The binder covered a patch on a Streptomyces acyl carrier protein where a largely nonpolar helical face lay beside a loop bearing acidic side chains. The binder was a nanobody, numbered here sequentially along its chain, as was the target. All structures and effects came from structure prediction, and real binding may differ.

Target sequence: MSTPAPKFQDRMLQLLAEQLDLDAEELRPEQTFRELGVDSLALVELVVAVENDLDLEFPAELDGVSRESTLGEACSALEALAVPGRTPAGPAGGEARVEG

Starting nanobody: EVQLVESGGGLVQAGGSLRLSCAASGFTVSDHLMTWYRQAPGKEREWVAAIDDDGILYYADSVKGRFTISRDNSKNTVYLQMNSLKPEDTAVYYCNVNIEPSPNTVGLYWGQGTQVTVSS

Predicted structure:
């Protein structure tokens, strides 16, 4: 309860390890997503998981993030692209599209 | 320009069925990973189903056996057939495409969503 919050990289690597069913200690920042067998679906899932877990929003185009990125490079890019807490309120405290 | 437009949502009784459509423009749906996500009020967006460029289908455990993803390349459209609907399936459903607009950049594009409401 009183432990410091994990760094962005540590948390992203933990999420990825859980997704791949690996121990977090098996992941190193020098590895690429391609080397780890991360496909397009797995990469989408990771990005959404990071948004959810850290309460962040990312732009559509994730410059510096691809399957060829190292984990460290992608982590730095995502951290730089993230906008914490800036958009969740939206107009009038949230929107839902109403369908007939 | 990449555009995704979801449709087909509505109000349905539990046990009923709906088919959602995701009409795409600005890219060819069979060339990319296409994914359905959903977001219930007060909840986080969660993955539902996907179809990749090889035509391989993926489903979340919570919808497996009830939902079917498909595509019609002649209409550049992806579908989500939802059967045996439960109140827990109530959410806004979003279509997503993964495109690489330039080297070393992944792009994740979302539609505006379509509301599905399942009454008990």
């Amino acid at each position: 309860m009183s432990t410091p919050a994990p760094k962005f990289q540590d948390r992203m690597l933990q999420l990825l390890a859980e997704q791949l069913d690996l121990d977090a200690e098996e992941l190193r920042p020098e590895q690429t997503f391609r080397e780890l067998g991360v496909d397009s679906l797995a990469l989408v899932e990771l990005v959404v998981a990071v948004e959810n877990d850290l309460d962040l929003e990312f732009p559509a185009e994730l410059d510096g993030v691809s399957r060829e990125s190292t984990l460290g490079e992608a982590c730095s890019a995502l951290e730089a692209l993230a906008v914490p807490g800036r958009t969740p309120a939206g107009p009038a405290g949230g929107e839902a599209r109403v369908e007939g | 320009e990449v555009q995704l437009v979801e449709s087909g949502g509505g109000l349905v009784q539990a046990g009923g069925s709906l088919r959602l459509s995701c009409a795409a423009s600005g890219f060819t749906v069979s060339d990319h990973l296409m994914t359905w996500y959903r977001q219930a009020p007060g909840k986080e967006r969660e993955w539902v189903a996907a179809i990749d460029d090889d035509g391989i289908l993926y489903y979340a455990d919570s919808v497996k056996g009830r939902f079917t993803i498909s595509r019609d390349n002649s209409k550049n459209t992806v579908y989500l057939q939802m059967n045996s609907l439960k109140p827990e399936d109530t959410a806004v459903y979003y279509c997503n495409v993964n495109i690489e607009p330039s080297p070393n950049t992944v792009g994740l594009y979302w539609g505006q969503g379509t509301q599905v409401t399942v009454s008990s």

At the outset, the nanobody's framework and CDRs lay against target Ser40, Leu41, Val44, Val47, Val48 and Asn52, while CDR3 also followed the target loop from Ala60 to Val65. Every mutation below was made in the nanobody and judged against the working design, the best one up to that point.

## Step 1: positions 105 and 109

The mutations p.Thr105Ile/p.Tyr109Asp replaced two CDR3 residues. Thr105 had touched target Glu61 and Leu62 and hydrogen-bonded to Asp63; Tyr109 had touched Ala60 and hydrogen-bonded to Glu61. The modelled interaction became much weaker, with no reliable placement of the binder. Isoleucine lacks threonine's hydroxyl, and aspartate may have been repelled by Glu61, so either could have been responsible.

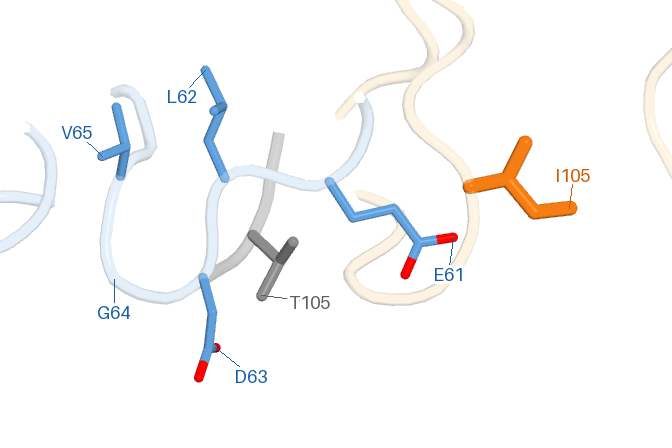
The p.Thr105Ile variant laid onto the earlier pose beside target Glu61 to Val65, with the old side chain gray, the new one orange and target residues blue. Here and below, any dashes link polar atoms that lie close in one sampled model; only those that persist from model to model count as bonds in the text.

## Step 2: positions 108 and 109

In p.Leu108Glu/p.Tyr109His, Tyr109 was exchanged along with Leu108, which had rested against target Val44 and Val47 and formed a backbone hydrogen bond with Ala60. The pair was predicted to destabilize the complex severely, leaving its arrangement uncertain. A charge against the valines was plausibly costly, although the histidine's share was unknown.

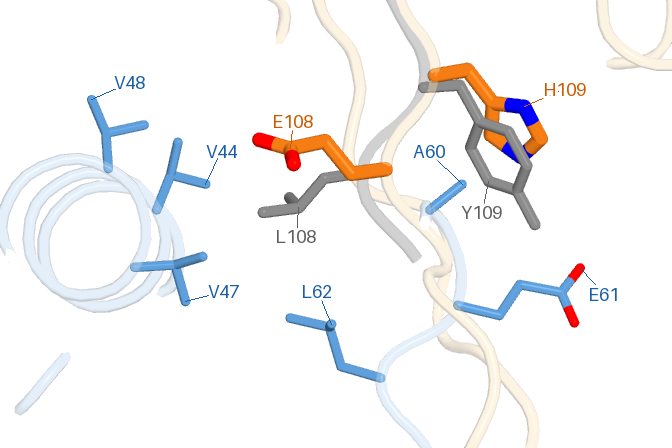
Mutations p.Leu108Glu/p.Tyr109His laid onto the earlier pose, near target Val44, Val47, Ala60 and Glu61.

## Step 3: positions 96 and 109

Next, p.Asn96Ser/p.Tyr109Asp altered CDR3 Asn96, which had only grazed target Val44, and Tyr109 beside Ala60 and Glu61. Again the modelled interaction weakened sharply and no dependable pose emerged. Sharing Asp109 with step 1 cast suspicion on an acid near the acidic loop, though it was never tested alone.

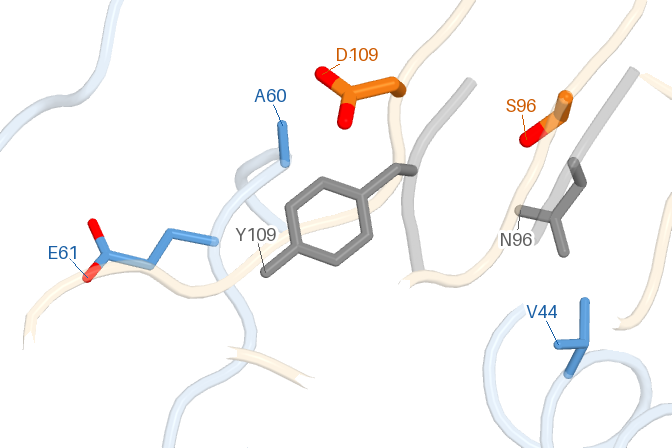
Mutations p.Tyr109Asp/p.Asn96Ser with target Val44, Ala60 and Glu61.

## Step 4: positions 96 and 108

With p.Asn96Phe/p.Leu108Pro, the residues replaced were Asn96, at the edge of target Val44, and Leu108, on Val44, Val47 and Ala60. A large destabilization was predicted, and the binder could not be positioned with confidence. Proline has no backbone NH to donate and may have disrupted the pairing with Ala60; phenylalanine may also have crowded its surroundings.

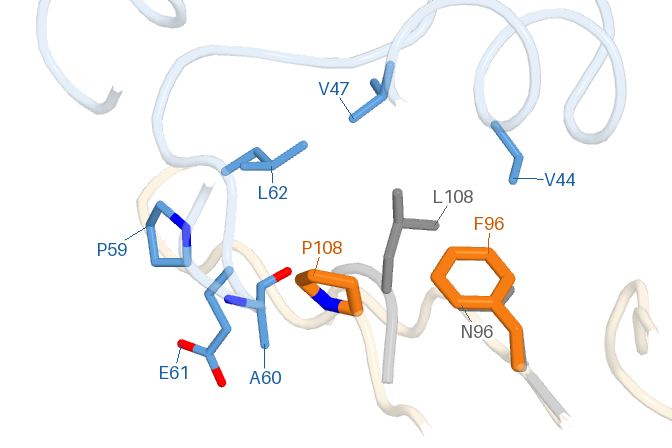
Mutations p.Leu108Pro/p.Asn96Phe laid onto the earlier pose, near target Val44, Val47 and Ala60.

## Step 5: positions 35 and 98

The pair p.Thr35Phe/p.Asn98Met changed CDR1 Thr35, which had brushed target Leu41, and CDR3 Asn98, which had touched Val44. The modelled interaction got stronger, and this became the working design. Phe35 covered Leu41 and Val44, while Met98 reached Ser40 and Val44. Binder Trp47 gained Glu45, Pro103 gained a backbone hydrogen bond to Ser66, and Ala50 lost Leu41. Better nonpolar cover of the helix was a likely explanation, but neither mutation was isolated.

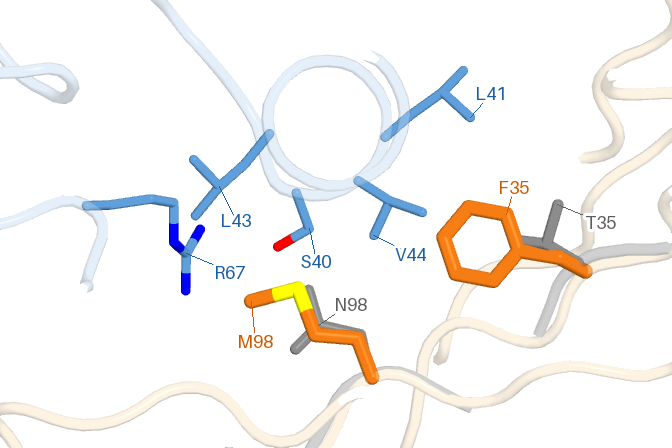
Mutations p.Asn98Met/p.Thr35Phe with target Ser40, Leu41, Leu43 and Val44.

## Step 6: positions 58 and 106

In p.Tyr58Lys/p.Val106Ile, CDR2 Tyr58 had by now no persistent target contact, whereas CDR3 Val106 had touched Leu62, Val65 and Ser66 and paired its backbone with Leu62 and Val65. These mutations were predicted to stabilize the complex and were carried forward. Lys58 formed a salt bridge with target Asp39 and touched Leu41. Ile106 kept the backbone pairing and reached Leu43. Both complementary charge and fuller hydrophobic packing could have helped.

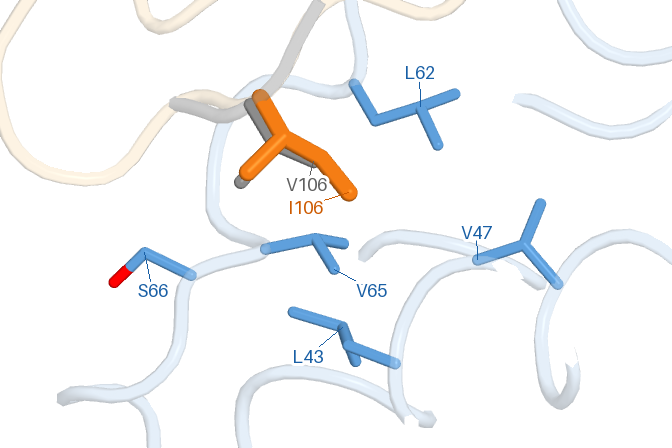
Mutation p.Val106Ile among target Leu43, Val47, Leu62, Val65 and Ser66.

## Step 7: positions 33 and 105

The mutations p.Leu33Lys/p.Thr105Val replaced CDR1 Leu33, on target Ser40 and Leu41, and Thr105, the hydrogen-bond partner of Asp63. The result was a far weaker modelled interaction. Lys33 lost Leu41, and Val105 lost Leu62 and the hydrogen bond. These losses apparently outweighed a new salt bridge from binder Glu100 to target Arg67 and a contact between Met98 and Leu43.

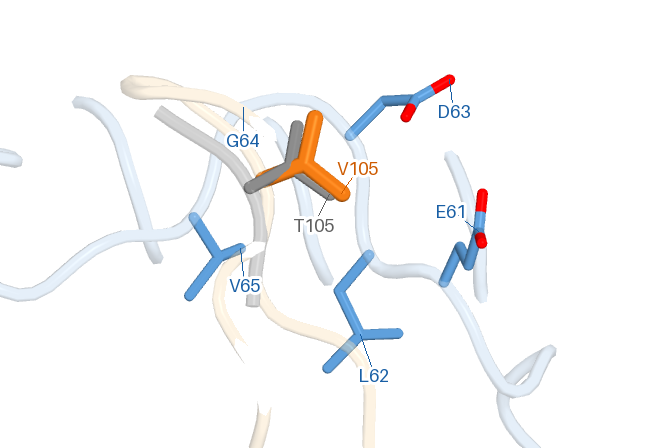
Mutation p.Thr105Val beside target Glu61, Leu62 and Asp63.

## Step 8: positions 101 and 108

For p.Pro101Leu/p.Leu108Tyr, the old CDR3 residues were Pro101, marginally in contact with target Glu61, and Leu108, on Val44 and Val47. The modelled interaction got weaker. Leu101 met Glu61, and Tyr108 kept Val47 and the Ala60 backbone bond, touched Leu62 and hydrogen-bonded to Glu51, but left Val44. The ring may have fitted the helix less well, or losing proline may have loosened CDR3.

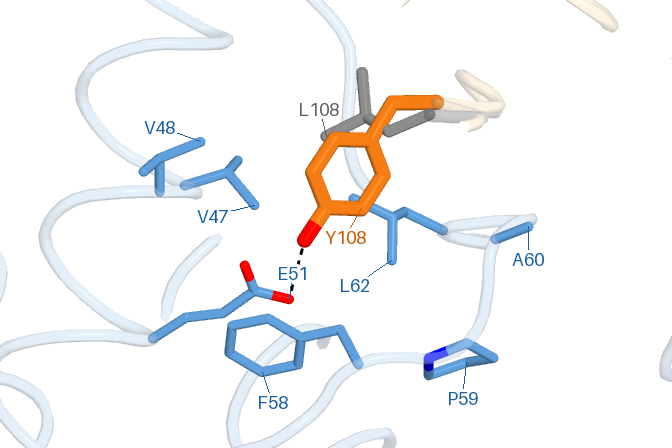
Mutation p.Leu108Tyr, with the old binder laid onto the new pose, near target Val47, Glu51, Ala60 and Leu62.

## Step 9: position 107

Alone, p.Gly107Ala added a methyl group to a CDR3 residue that had skimmed target Ala60 and Glu61. It was predicted to stabilize the complex and joined the working design. Ala107 lay against Glu61, although binder Tyr109 lost its hydrogen bond to that residue. The methyl probably filled a small gap or restrained the flexible backbone.

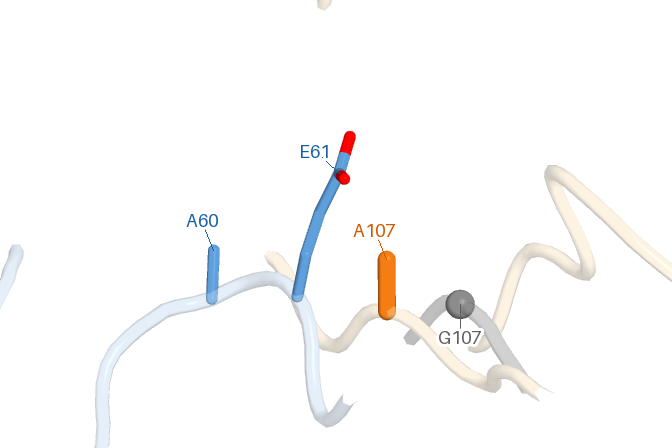
Mutation p.Gly107Ala beside target Ala60 and Glu61.

## Step 10: positions 100 and 104

In p.Glu100Thr/p.Asn104Thr, CDR3 Glu100 had lacked a lasting target partner, and Asn104 had bonded backbone to backbone with Gly64 and Val65. The modelled interaction was essentially unchanged, so the working design stood. Thr100 also made no regular contact, and Thr104 preserved the backbone bonds, which presumably did not need asparagine's side chain.

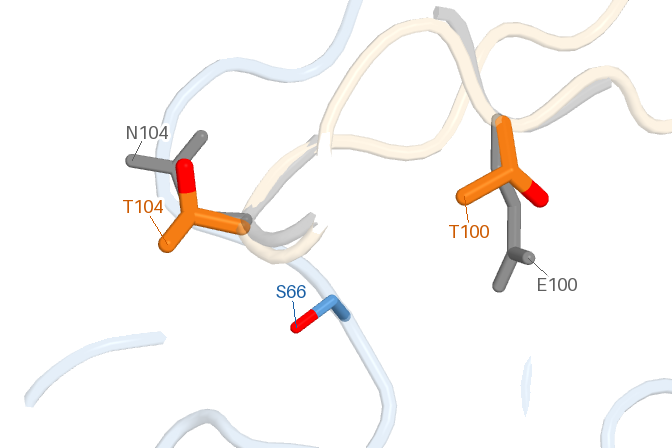
Mutations p.Asn104Thr/p.Glu100Thr with target Ser66.

## Step 11: positions 35 and 104

Then p.Phe35Tyr/p.Asn104Phe changed Phe35, over target Leu41 and Val44, and Asn104, paired with Gly64 and Val65. Destabilization was predicted. Both new residues kept the same partners, so the contacts offered no explanation. A hydroxyl near nonpolar residues or an exposed phenyl ring might have carried a cost.

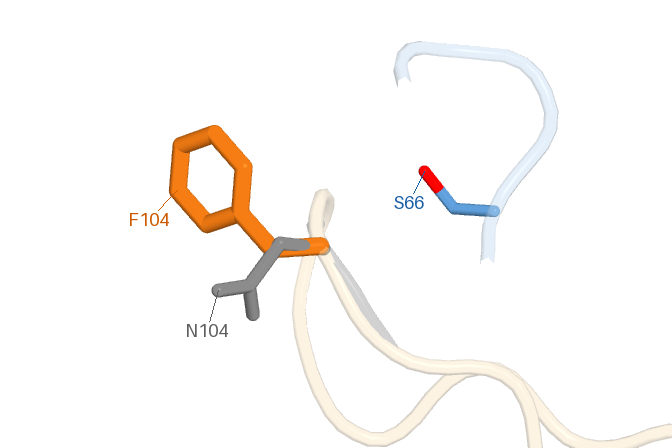
Mutation p.Asn104Phe near target Ser66.

## Step 12: position 104

By itself, p.Asn104Thr again replaced the residue whose backbone had met target Gly64 and Val65. No appreciable change in stability was predicted, and it was not kept. The backbone bonds persisted, suggesting that either small polar side chain would serve.

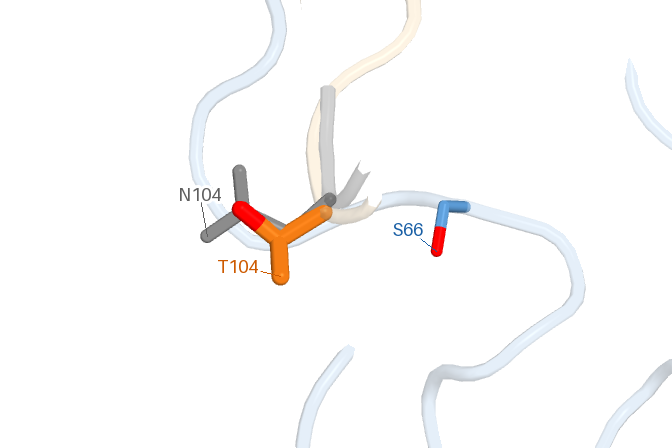
Mutation p.Asn104Thr near target Ser66.

## Step 13: positions 35 and 100

The pair p.Phe35Thr/p.Glu100Thr restored the original threonine where Phe35 had covered target Leu41 and Val44, and replaced Glu100, which had no regular partner. A stronger modelled interaction made this the working design. Thr35 only brushed Leu41, Thr100 stayed free of the target, and binder Ile106 gained Ser66. The contacts explained little; relief of crowding or removal of a negative charge near an acidic target were possibilities. Phe35 was evidently dispensable, hinting that Met98 had mattered more in step 5.

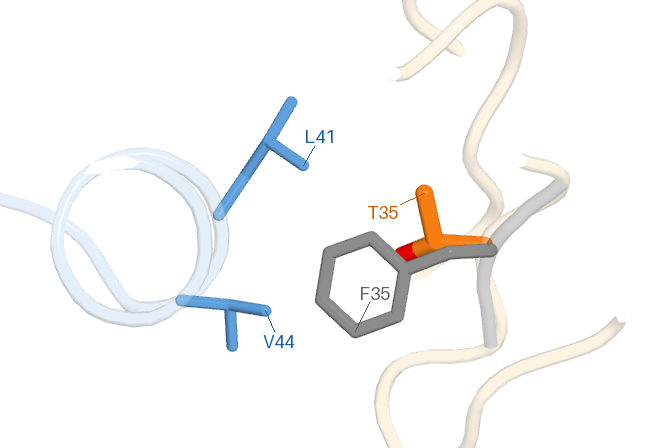
Mutation p.Phe35Thr beside target Leu41 and Val44.

## Step 14: positions 35 and 108

With p.Thr35Val/p.Leu108Trp, the changes fell on Thr35, at the fringe of target Leu41, and Leu108, on Val44 and Val47. They were predicted to destabilize the complex greatly. Yet Val35 met Leu41, and Trp108 spread onto Val48, Glu51 and Ala60 and hydrogen-bonded to the Pro59 backbone. Binder Thr105 lost Leu62, so the bulky ring may have displaced CDR3 despite its extra contacts.

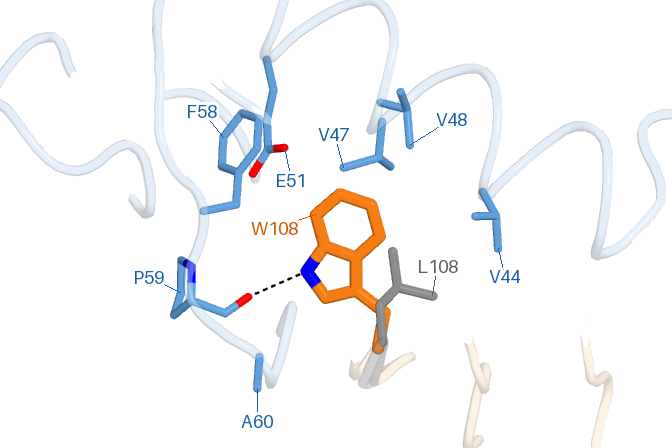
Mutation p.Leu108Trp among target Val44, Val47, Val48, Glu51, Pro59 and Ala60.

## Step 15: position 103

The single mutation p.Pro103Ile altered a CDR3 residue whose backbone had hydrogen-bonded to target Ser66. The modelled interaction stayed about level, and proline was retained. Ile103 kept that bond and touched Glu68, while binder Leu108 gained Leu62. A nonpolar contact with a charged residue at the rim probably offered little.

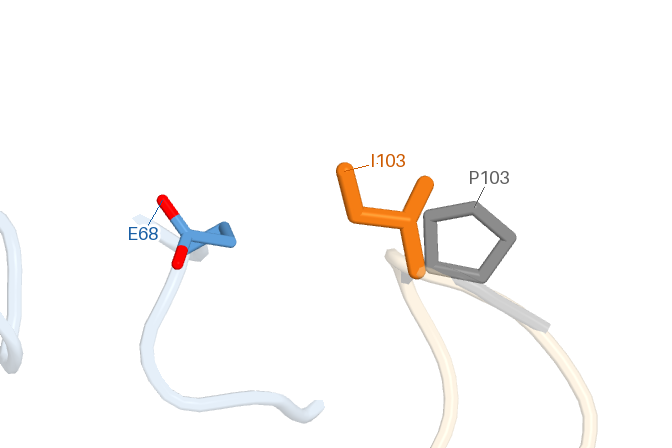
Mutation p.Pro103Ile beside target Glu68.

## Step 16: positions 105 and 107

In p.Thr105Tyr/p.Ala107Phe, rings replaced Thr105, which had touched target Leu62 and hydrogen-bonded to Asp63, and Ala107, which had touched Glu61. The modelled interaction weakened. Both rings met Glu61, but Tyr105 lost Leu62 and touched Asp63 without a hydrogen bond. That loss, or excess bulk along the loop, was the likely cause.

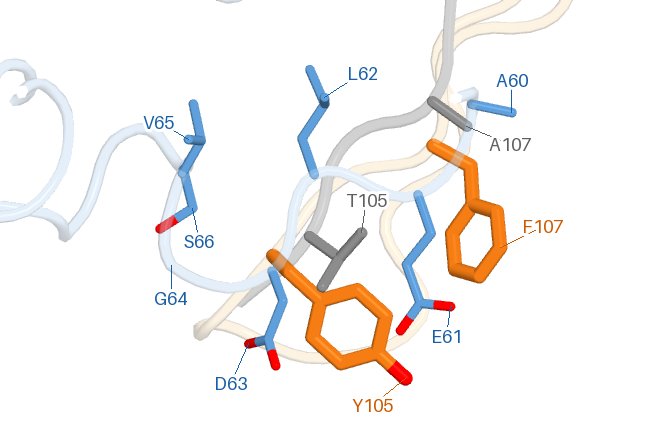
Mutations p.Thr105Tyr/p.Ala107Phe along the target loop from Ala60 to Ser66.

## Step 17: positions 98 and 104

The mutations p.Met98Val/p.Asn104Leu replaced Met98, on target Ser40 and Val44, and Asn104, paired with Gly64 and Val65. A less stable complex was predicted. Val98 lost Ser40 and scarcely reached Val44, while Leu104 kept the backbone bonds. Valine seemed too short, although a nonpolar residue at 104 may also have hurt.

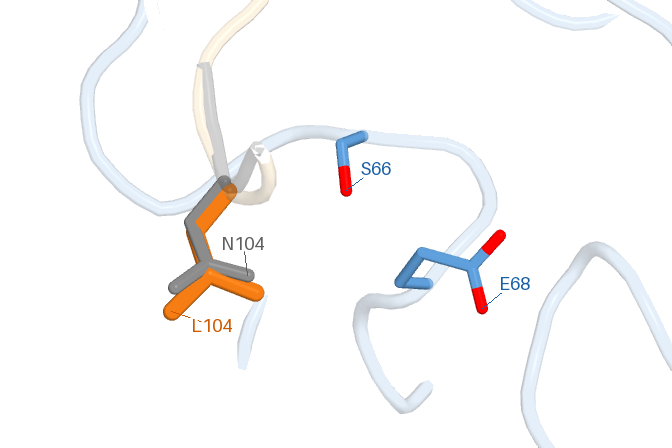
Mutation p.Asn104Leu near target Ser66 and Glu68.

## Step 18: positions 98 and 101

For p.Met98Trp/p.Pro101Asn, the old residues were Met98, against target Ser40 and Val44, and Pro101, just within reach of Glu61. The modelled interaction became markedly weaker. Trp98 added Leu43 and Asn101 hydrogen-bonded to Glu61, but binder Ile106 lost Leu43 and Thr105 lost Leu62. Tryptophan may have pushed Ile106 aside, or CDR3 may have needed proline's rigidity.

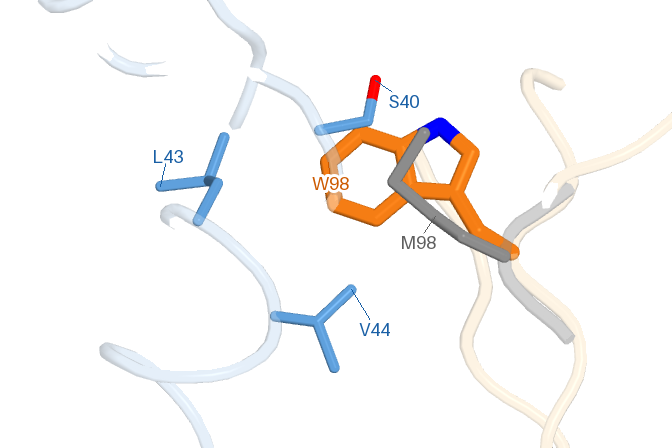
Mutation p.Met98Trp against target Ser40, Leu43 and Val44.

## Step 19: positions 104 and 106

The pair p.Asn104Tyr/p.Ile106Leu changed Asn104, bonded to target Gly64 and Val65, and Ile106, nestled against Leu43, Leu62, Val65 and Ser66. It was predicted to destabilize the complex. The backbone pairing survived, but Leu106 lost Ser66 and binder Thr105 lost Leu62. Leucine's different branching may have fitted less well, and, as in steps 11 and 17, a larger, more hydrophobic residue at 104 accompanied the decline.

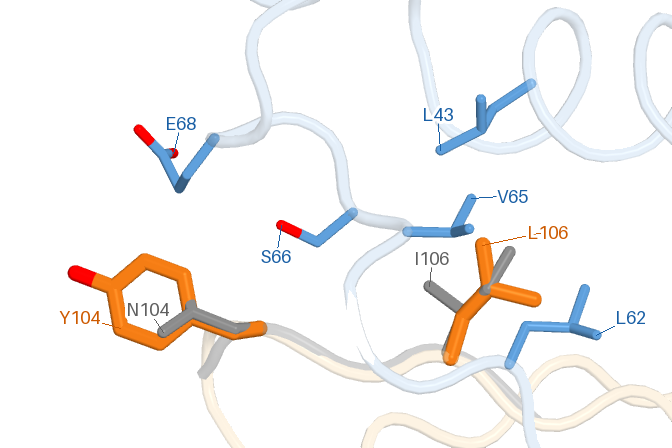
Mutations p.Ile106Leu/p.Asn104Tyr near target Leu43, Leu62, Val65 and Ser66.

## The resulting design

The best design came from step 13 and carried p.Tyr58Lys/p.Asn98Met/p.Glu100Thr/p.Val106Ile/p.Gly107Ala. Its modelled interaction was far stronger than that of the starting nanobody, and its interface was predicted with confidence.

Final nanobody: EVQLVESGGGLVQAGGSLRLSCAASGFTVSDHLMTWYRQAPGKEREWVAAIDDDGILKYADSVKGRFTISRDNSKNTVYLQMNSLKPEDTAVYYCNVMITPSPNTIALYWGQGTQVTVSS

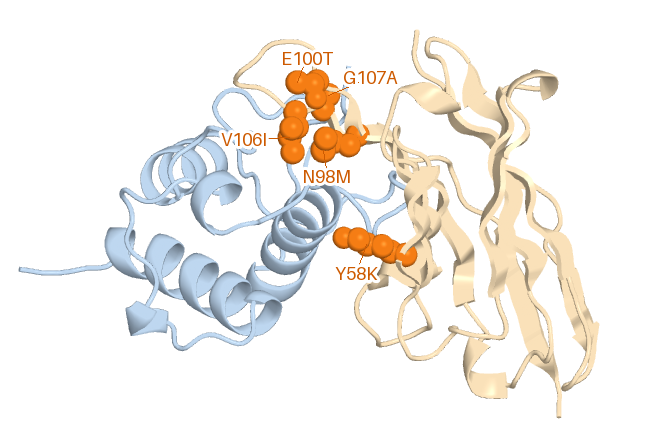
The whole final complex, with the target pale blue, the binder pale orange and side chains that differ from the start shown as orange spheres.

## What the target wanted

On the target helix, the predictions favored medium-sized nonpolar side chains: binder Leu33 on Leu41, Met98 on Ser40 and Val44, Ile106 between Leu43 and the loop, and Leu108 on Val44 and Val47. Framework Tyr37, Trp47 and Trp110 completed this cover but were never varied. At the edge, Lys58 supplied a positive partner for target Asp39.

Along the target loop, they favored backbone pairing through binder positions 104, 106 and 108, with a small polar residue at 104, threonine at 105 to bond with Asp63, alanine at 107 beside Glu61, and Tyr109 against Ala60. Threonine sufficed at 35 and 100, and 103 tolerated either proline or isoleucine.

The predictions argued against charges facing the nonpolar helix, an acid at 109, proline at 108, replacing Pro101 or Thr105, and large rings at 98, 104, 107 or 108. These warnings rested on paired mutations, so individual blame remained uncertain. Overall, a close fit that preserved the lie of CDR3 was favored over extra contacts gained through bulk.